Designing a minibinder for a halobacterial output domain

The target is the Halobacterial output domain-containing protein from Halobacteria.

Target sequence: MNSQELASPTLTVVELIAEKEKVDPVELQPPLHSVVDTEALDRMIESMSGDGRVEFQYCDYQVTVFGSGEVKIARITNNQSSSLVG

Starting binder sequence: SSEEEEEEEIVEEIMELIKNAPDEKLEEILRKMSKVIEEEMGDKLRIEIDLPDPEVLREIAIDFLKLAAKKVKNGNKEVLKILLKALQ

Structure prediction before any mutation:
């Protein structure tokens, strides 16, 4: 769904994971704010002003939030086929 | 519980160390925080920055402490004790 203009990094994390899990963002469990201090995270990213990054795990995803506000997620897997390029 | 009160006391002590640190120490403090958290938590929490402004670094260190404290809730309060020891 199109965002209005800009979404906070923490909202972006929830929306990306909810899309991958095919659920409404409000249905994600546990809620992001119960796992990370979302206000602290948003302040940190704003303070970085385009440099740096924060990495954490949530809902079986490795989440990277860049100082630019960009968010990348990768599903955490422990399969033995991890040598594949991918 | 008394474990939550102990964790809050440790967090407050670390926060005072960050707030009272001289500007020239803040890069070292954040580097130590990042190293301890990476060693103890691995992929569960990590930060990378290279900003030179000490006022920004102080605010980031405080917020990183808040992130770390939340992530260790109910689990591994030894991380906070190790962090305090490393910054003292």
């Amino acid at each position: 769904m199109n965002s209005q203009e800009l979404a906070s990094p923490t909202l972006t994390v929830v929306e990306l994971i909810a899309e991958k899990e095919k659920v409404d963002p409000v249905e994600l469990q546990p809620p992001l704010h119960s796992v990370v201090d979302t206000e602290a995270l948003d302040r940190m990213i704003e303070s970085m002003s385009g440099d740096g990054r924060v990495e954490f795990q949530y809902c079986d995803y490795q989440v990277t939030v860049f100082g630019s506000g960009e968010v990348k997620i990768a599903r955490i897997t422990n399969n033995q086929s991890s040598s594949l390029v991918g | 519980s008394s474990e939550e009160e102990e964790e809050e006391e440790i967090v407050e002590e670390i926060m005072e160390l960050i707030k009272n640190a001289p500007d020239e120490k803040l890069e070292e403090i954040l580097r130590k925080m990042s190293k301890v958290i990476e060693e103890e938590m691995g992929d569960k929490l990590r930060i990378e920055i290279d900003l030179p402004d000490p006022e920004v670094l102080r605010e980031i260190a405080i917020d990183f402490l808040k992130l770390a404290a939340k992530k260790v809730k109910n689990g591994n309060k030894e991380v906070l004790k190790i962090l305090l020891k490393a910054l003292q």

All structures and outcomes here are computed predictions, not laboratory measurements.

Trial 1. Problem: How do the binder substitutions D43S, R46W and D63I fare against the starting design, the first parent sequence? Solution: The variant greatly underperforms in silico and cannot be placed reliably on the target. Binder Arg46 and Asp63 originally form salt bridges with target Glu55 and Arg43, respectively. Losing both charges may contribute, but no substitution is tested alone.

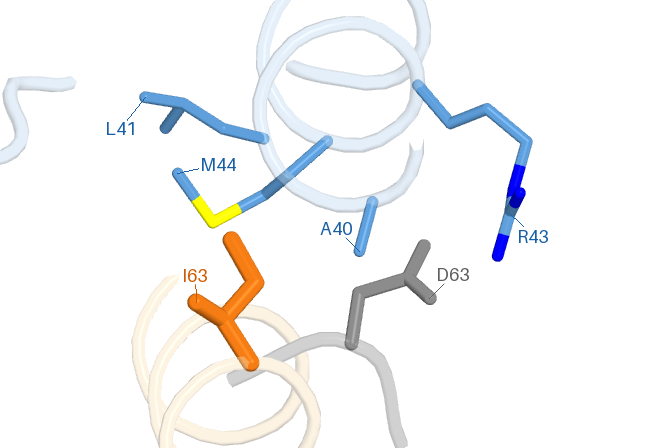
D63I near target Ala40, Arg43 and Met44, with the old side chain gray, the new one orange and target residues blue. In every panel, a dashed line is a polar contact in that particular model; the discussion ignores those that don't recur across predictions.

Trial 2. Problem: What follows from E59Y, D63M and K70N, all in binder helix 3? Solution: This design underperforms by a wide margin, with no dependable binding geometry. Binder Glu59 has no lasting contact to lose, so the likelier causes are replacing Asp63 and shortening Lys70, which lies along target Ser34, Val35 and Val36.

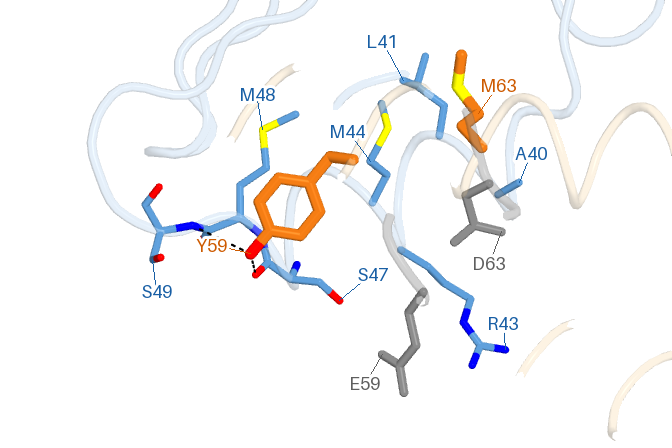
D63M and E59Y beside target Arg43, Met44 and Ser47.

Trial 3. Problem: What do K44H, K66D and K70Y do? Solution: Together they underperform the parent sequence. Binder loop residue His44 gains a hydrogen bond to target Gln57, and Asp66 turns a like-charge encounter with target Arg43 into a salt bridge. Binder Tyr70 keeps lysine's hydrogen bond to the target His33 backbone. These seemingly favorable contacts do not explain the result.

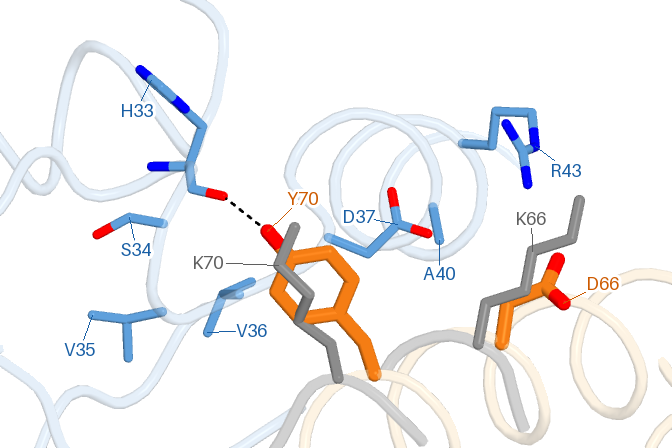
K70Y and K66D with target His33 to Asp37, Ala40 and Arg43.

Trial 4. Problem: How does helix 3 respond to I60K, D63A and F64I? Solution: The design underperforms in silico. Binder Ala63 gives up the salt bridge to target Arg43, while Ile64 still touches target Met44. Binder Lys60 now also meets that methionine, and a charge beside this nonpolar side chain may be costly.

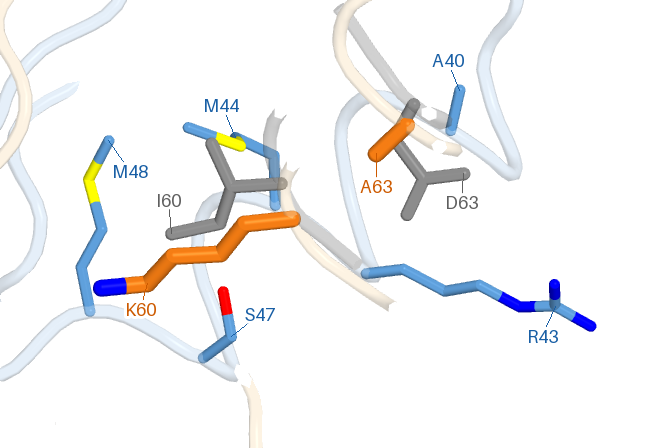
D63A and I60K near target Arg43, Met44 and Ser47.

Trial 5. Problem: What happens with F64W, K66R and K70L? Solution: The variant underperforms heavily. Binder Trp64 stays against target Met44, and Arg66 keeps a positive charge near target Arg43. Binder Leu70 touches target Val35 and Val36, but its side chain cannot hydrogen-bond to target His33. That loss, or tryptophan's bulk, could contribute.

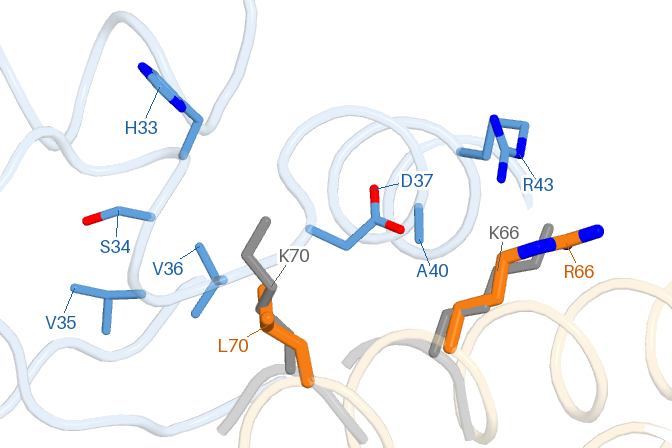
K70L and K66R with target His33, Val35, Val36 and Arg43.

Trial 6. Problem: How do L45R, K66Q and K71A compare with the parent sequence? Solution: They underperform it greatly, leaving the complex uncertain. Binder Leu45, in a loop, grazes target Val54, Glu55 and Phe56, a partly nonpolar surface that may suit arginine poorly. The binder also loses lysines that rest on target Ala40 and Val36, so the cause is unresolved.

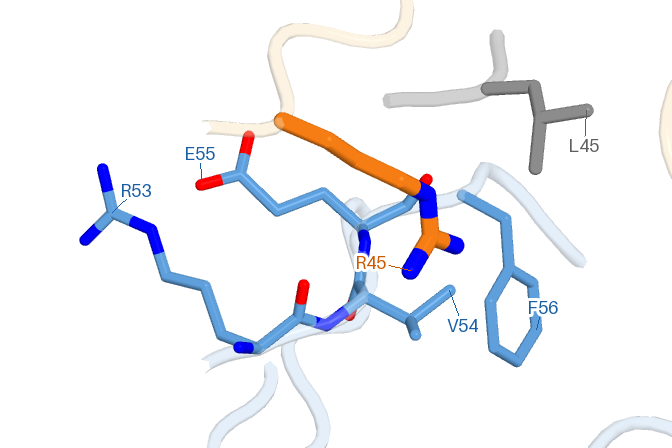
L45R, overlaid on the parent's pose, beside target Arg53 to Phe56.

Trial 7. Problem: What is the effect of I47L, L51D and D63M? Solution: The variant roughly matches the parent sequence, which is kept. Binder Leu47, in strand 1, and loop residue Asp51 both lose contact with target Met48. Binder Met63 covers the same residues as aspartate without its salt bridge, and binder Glu59 pairs with target Arg43 instead, perhaps compensating.

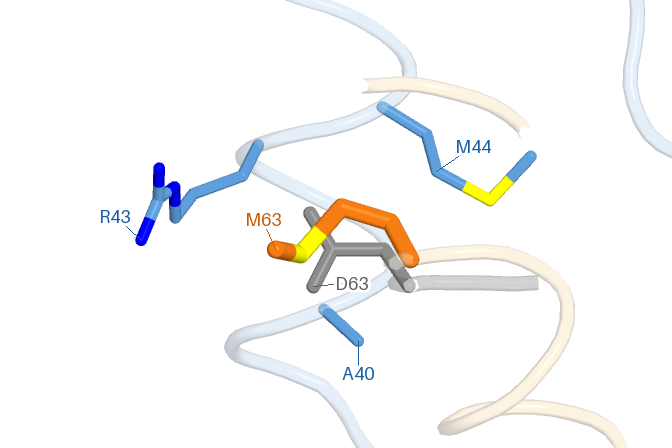
D63M against target Ala40, Arg43 and Met44.

Trial 8. Problem: What comes of I60Q, D63G and K66G? Solution: This combination underperforms sharply in silico. Binder Gln60 adds a hydrogen bond to the target Ser47 backbone, but the glycines surrender most of the local packing around target Ala40, Arg43 and Met44. Being flexible, they may also destabilize helix 3.

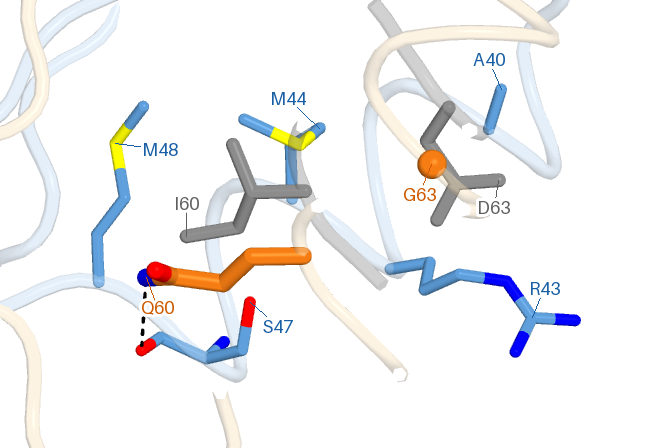
D63G and I60Q near target Arg43, Met44 and Ser47.

Trial 9. Problem: How does the binder fare with D43P, D50G and K70H? Solution: It outperforms in silico and becomes the parent sequence. Binder loop residue Pro43 retains the backbone hydrogen bond to target Gln62. Binder Gly50 removes a negative charge near target Asp51, which may let its loop approach: binder Ile49 and Leu51 gain backbone hydrogen bonds to target Ser49. Binder His70 preserves lysine's contacts and adds target Asp37. The credit cannot be divided among the three.

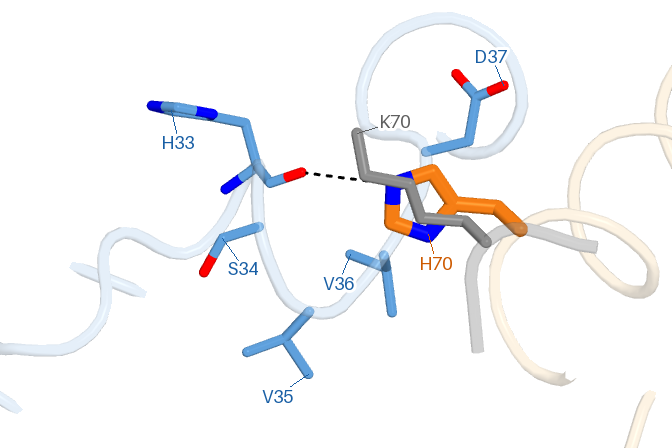
K70H alongside target His33 to Asp37.

Trial 10. Problem: What do I47V, I49V and D63A do to this new parent sequence? Solution: Performance is about level, and they are not adopted. Binder Val47 adds contact with target Met44, while Val49 loosens from target Met48 and Ser49. Binder Ala63 loses the salt bridge to target Arg43, suggesting that this pairing is dispensable here.

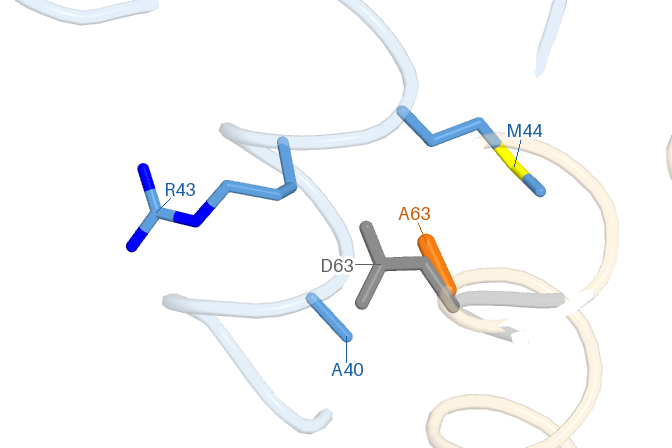
D63A facing target Ala40, Arg43 and Met44.

Trial 11. Problem: What results from G50K, F64N and K71Y? Solution: The variant underperforms by far. Binder Tyr71 extends its packing to target Val36 and Phe56, and Lys50 makes a backbone hydrogen bond to target Ser49, but both its neighbors lose theirs. Binder Asn64 sets a polar amide against target Met44, plausibly a poor replacement for a hydrophobic ring.

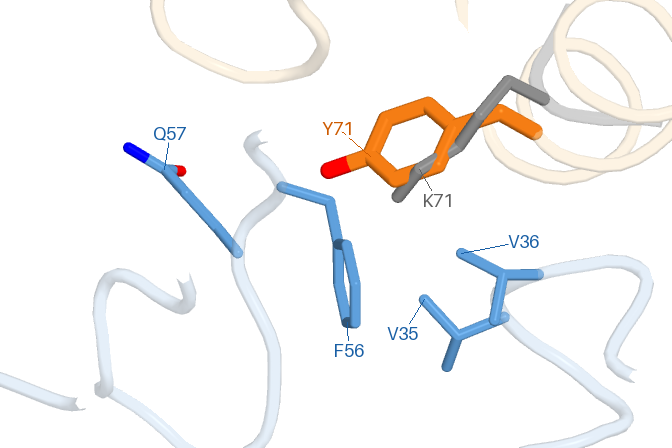
K71Y among target Val35, Val36, Phe56 and Gln57.

Trial 12. Problem: How do I47V, E48D and I60L perform? Solution: They outperform the parent sequence in silico and are carried forward. Binder Val47 still rests on target Val54. Binder Asp48 keeps the backbone pairing with target Arg53 but loses the salt bridge and packing. Binder Leu60 reaches target Met44 as well as Ser47 and Met48, and this wider nonpolar contact may help, though it is not isolated.

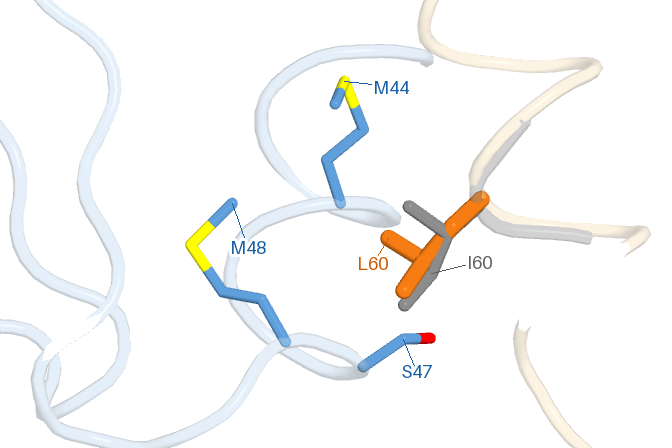
I60L beside target Met44, Ser47 and Met48.

Trial 13. Problem: What happens with I49V, V56K and K77I? Solution: The design is on a par with the parent sequence, which stays. Binder Val49 preserves the contacts with target Met48 and Ser49, and Lys56 in helix 3 touches target Ser47 as valine does. Binder position 77, in helix 4, makes no persistent target contact either way.

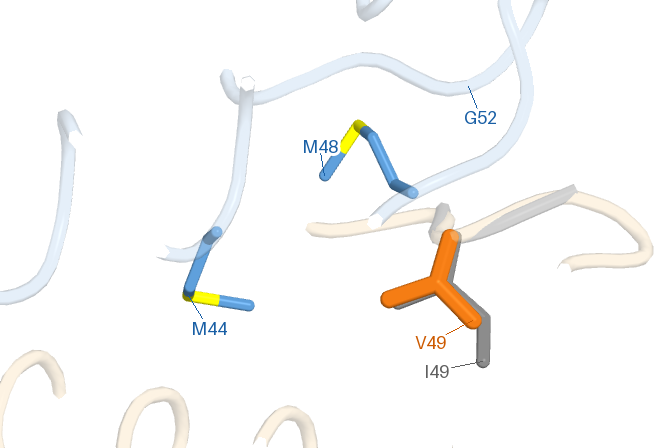
I49V near target Met44, Met48 and Gly52.

Trial 14. Problem: Where do L51N, D53P and V56K leave the design? Solution: It comes out about even, so none is retained. Binder Asn51 adds hydrogen bonds to target Asp51, Pro53 only brushes the target, and Lys56 stays on target Ser47. Binder Ile49 loses its hold on target Met48 and Ser49, possibly cancelling the gain.

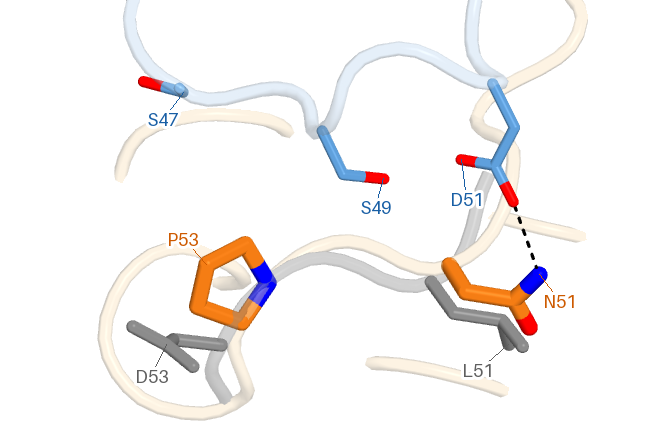
L51N and D53P with target Ser47, Ser49 and Asp51.

Trial 15. Problem: What is the effect of L45M, I49V and V56K? Solution: The variant roughly ties with the parent sequence and is set aside. Binder Met45, nonpolar like leucine, only skims the target strand around Glu55. Binder Val49 and Lys56 reproduce the existing contacts, consistent with so little change.

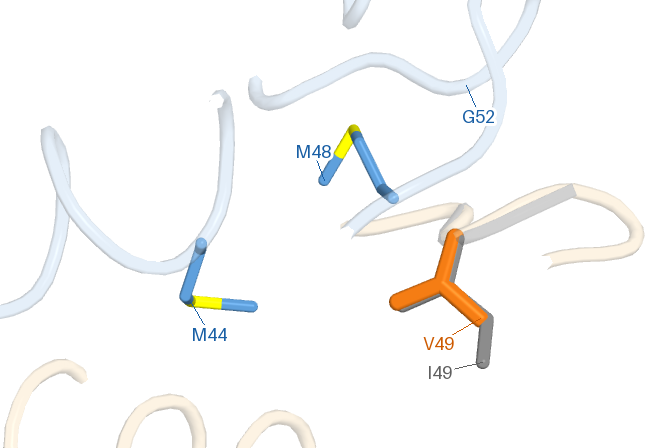
I49V with target Met44, Met48 and Gly52.

Trial 16. Problem: How do K44R, R46S and D63M fare? Solution: They underperform severely, and no trustworthy placement emerges. Serine cannot reproduce the salt bridge from binder Arg46 to target Glu55. Since D63M is tolerated in trial 7, suspicion falls on R46S, although the parent differs and K44R may contribute.

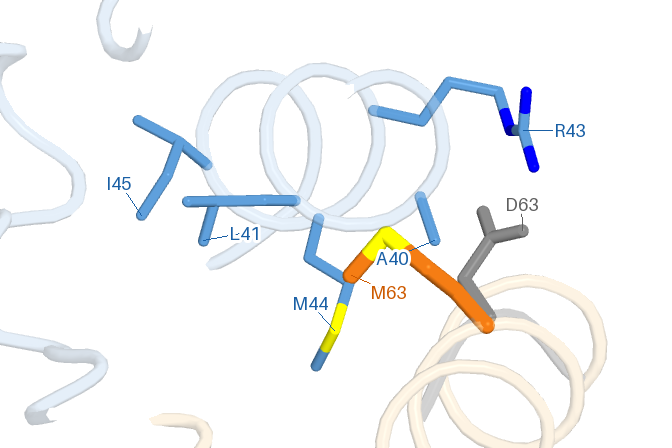
D63M, superimposed on the parent's pose, near target Ala40, Arg43 and Met44.

Trial 17. Problem: What follows from L51S, F64M and K71A? Solution: The result is comparable in silico, and the parent sequence stands. Binder Ser51 gains hydrogen bonds to target Asp51 as Ile49 releases target Met48 and Ser49. Binder Met64 maintains nonpolar contact with target Met44. Binder Ala71 drops a hydrogen bond to the target Val35 backbone, apparently at little net cost.

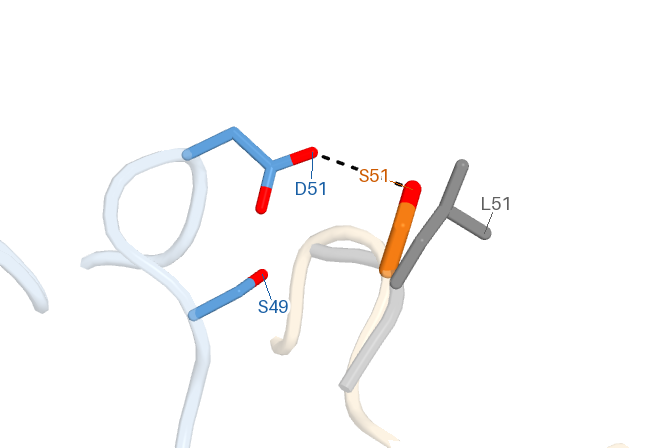
L51S beside target Ser49 and Asp51.

Trial 18. Problem: What do K44R, L45K and H70Y do? Solution: The variant greatly underperforms, with no reliable docking arrangement. Binder position 45 again receives a positive charge near target Val54, and a larger ring replaces binder His70 along target His33 to Asp37. Either could be disruptive, and K44R cannot be excluded.

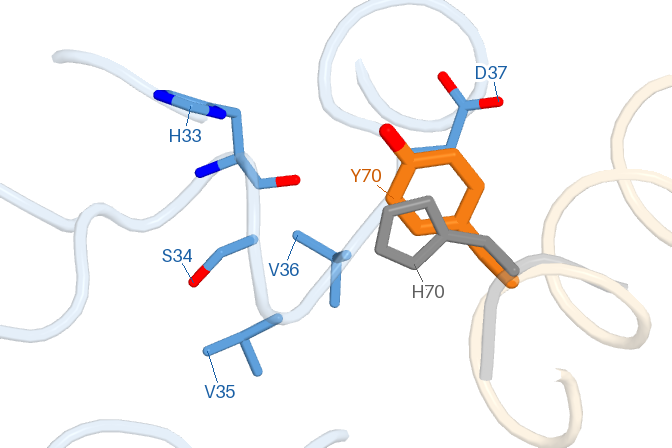
H70Y, laid onto the parent's pose, alongside target His33 to Asp37.

The best design overall comes from trial 12. It carries D43P, I47V, E48D, D50G, I60L and K70H, outperforms the start in silico and has a confidently predicted interface.

Final binder sequence: SSEEEEEEEIVEEIMELIKNAPDEKLEEILRKMSKVIEEEMGPKLRVDIGLPDPEVLRELAIDFLKLAAHKVKNGNKEVLKILLKALQ

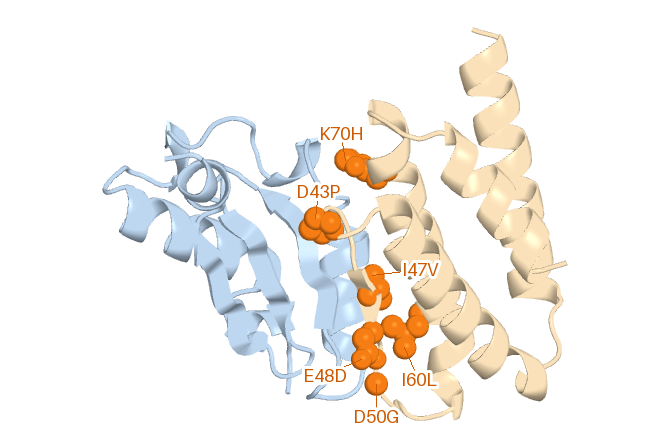
The final complex, with the target pale blue, the binder pale orange and side chains that differ from the start as orange spheres.

The predictions favor a binder that pairs a strand with the target's strand and lays a helix over target Met44. Binder positions 46 and 48 make backbone hydrogen bonds with target Glu55 and Arg53. Arginine appears preferred at 46, where it adds a salt bridge, whereas a short aspartate suffices at 48 and valine at 47. In the following loop, glycine at binder position 50 avoids a like charge near target Asp51 and accompanies backbone bonding to target Ser49.

On the helix, the models favor nonpolar binder residues around target Met44: Leu60, Leu67, and phenylalanine or methionine at 64. Histidine at binder position 70 both packs and hydrogen-bonds along target His33 to Asp37. The salt bridge from binder Asp63 and the hydrogen bond from Lys71 appear negotiable.

Because substitutions always come in groups, the cautions are inferences. In the binder, the predictions disfavor replacing Arg46, positive charge at 45, polar side chains at 60 or 64, paired glycines in the helix, and asparagine, leucine or tyrosine at 70.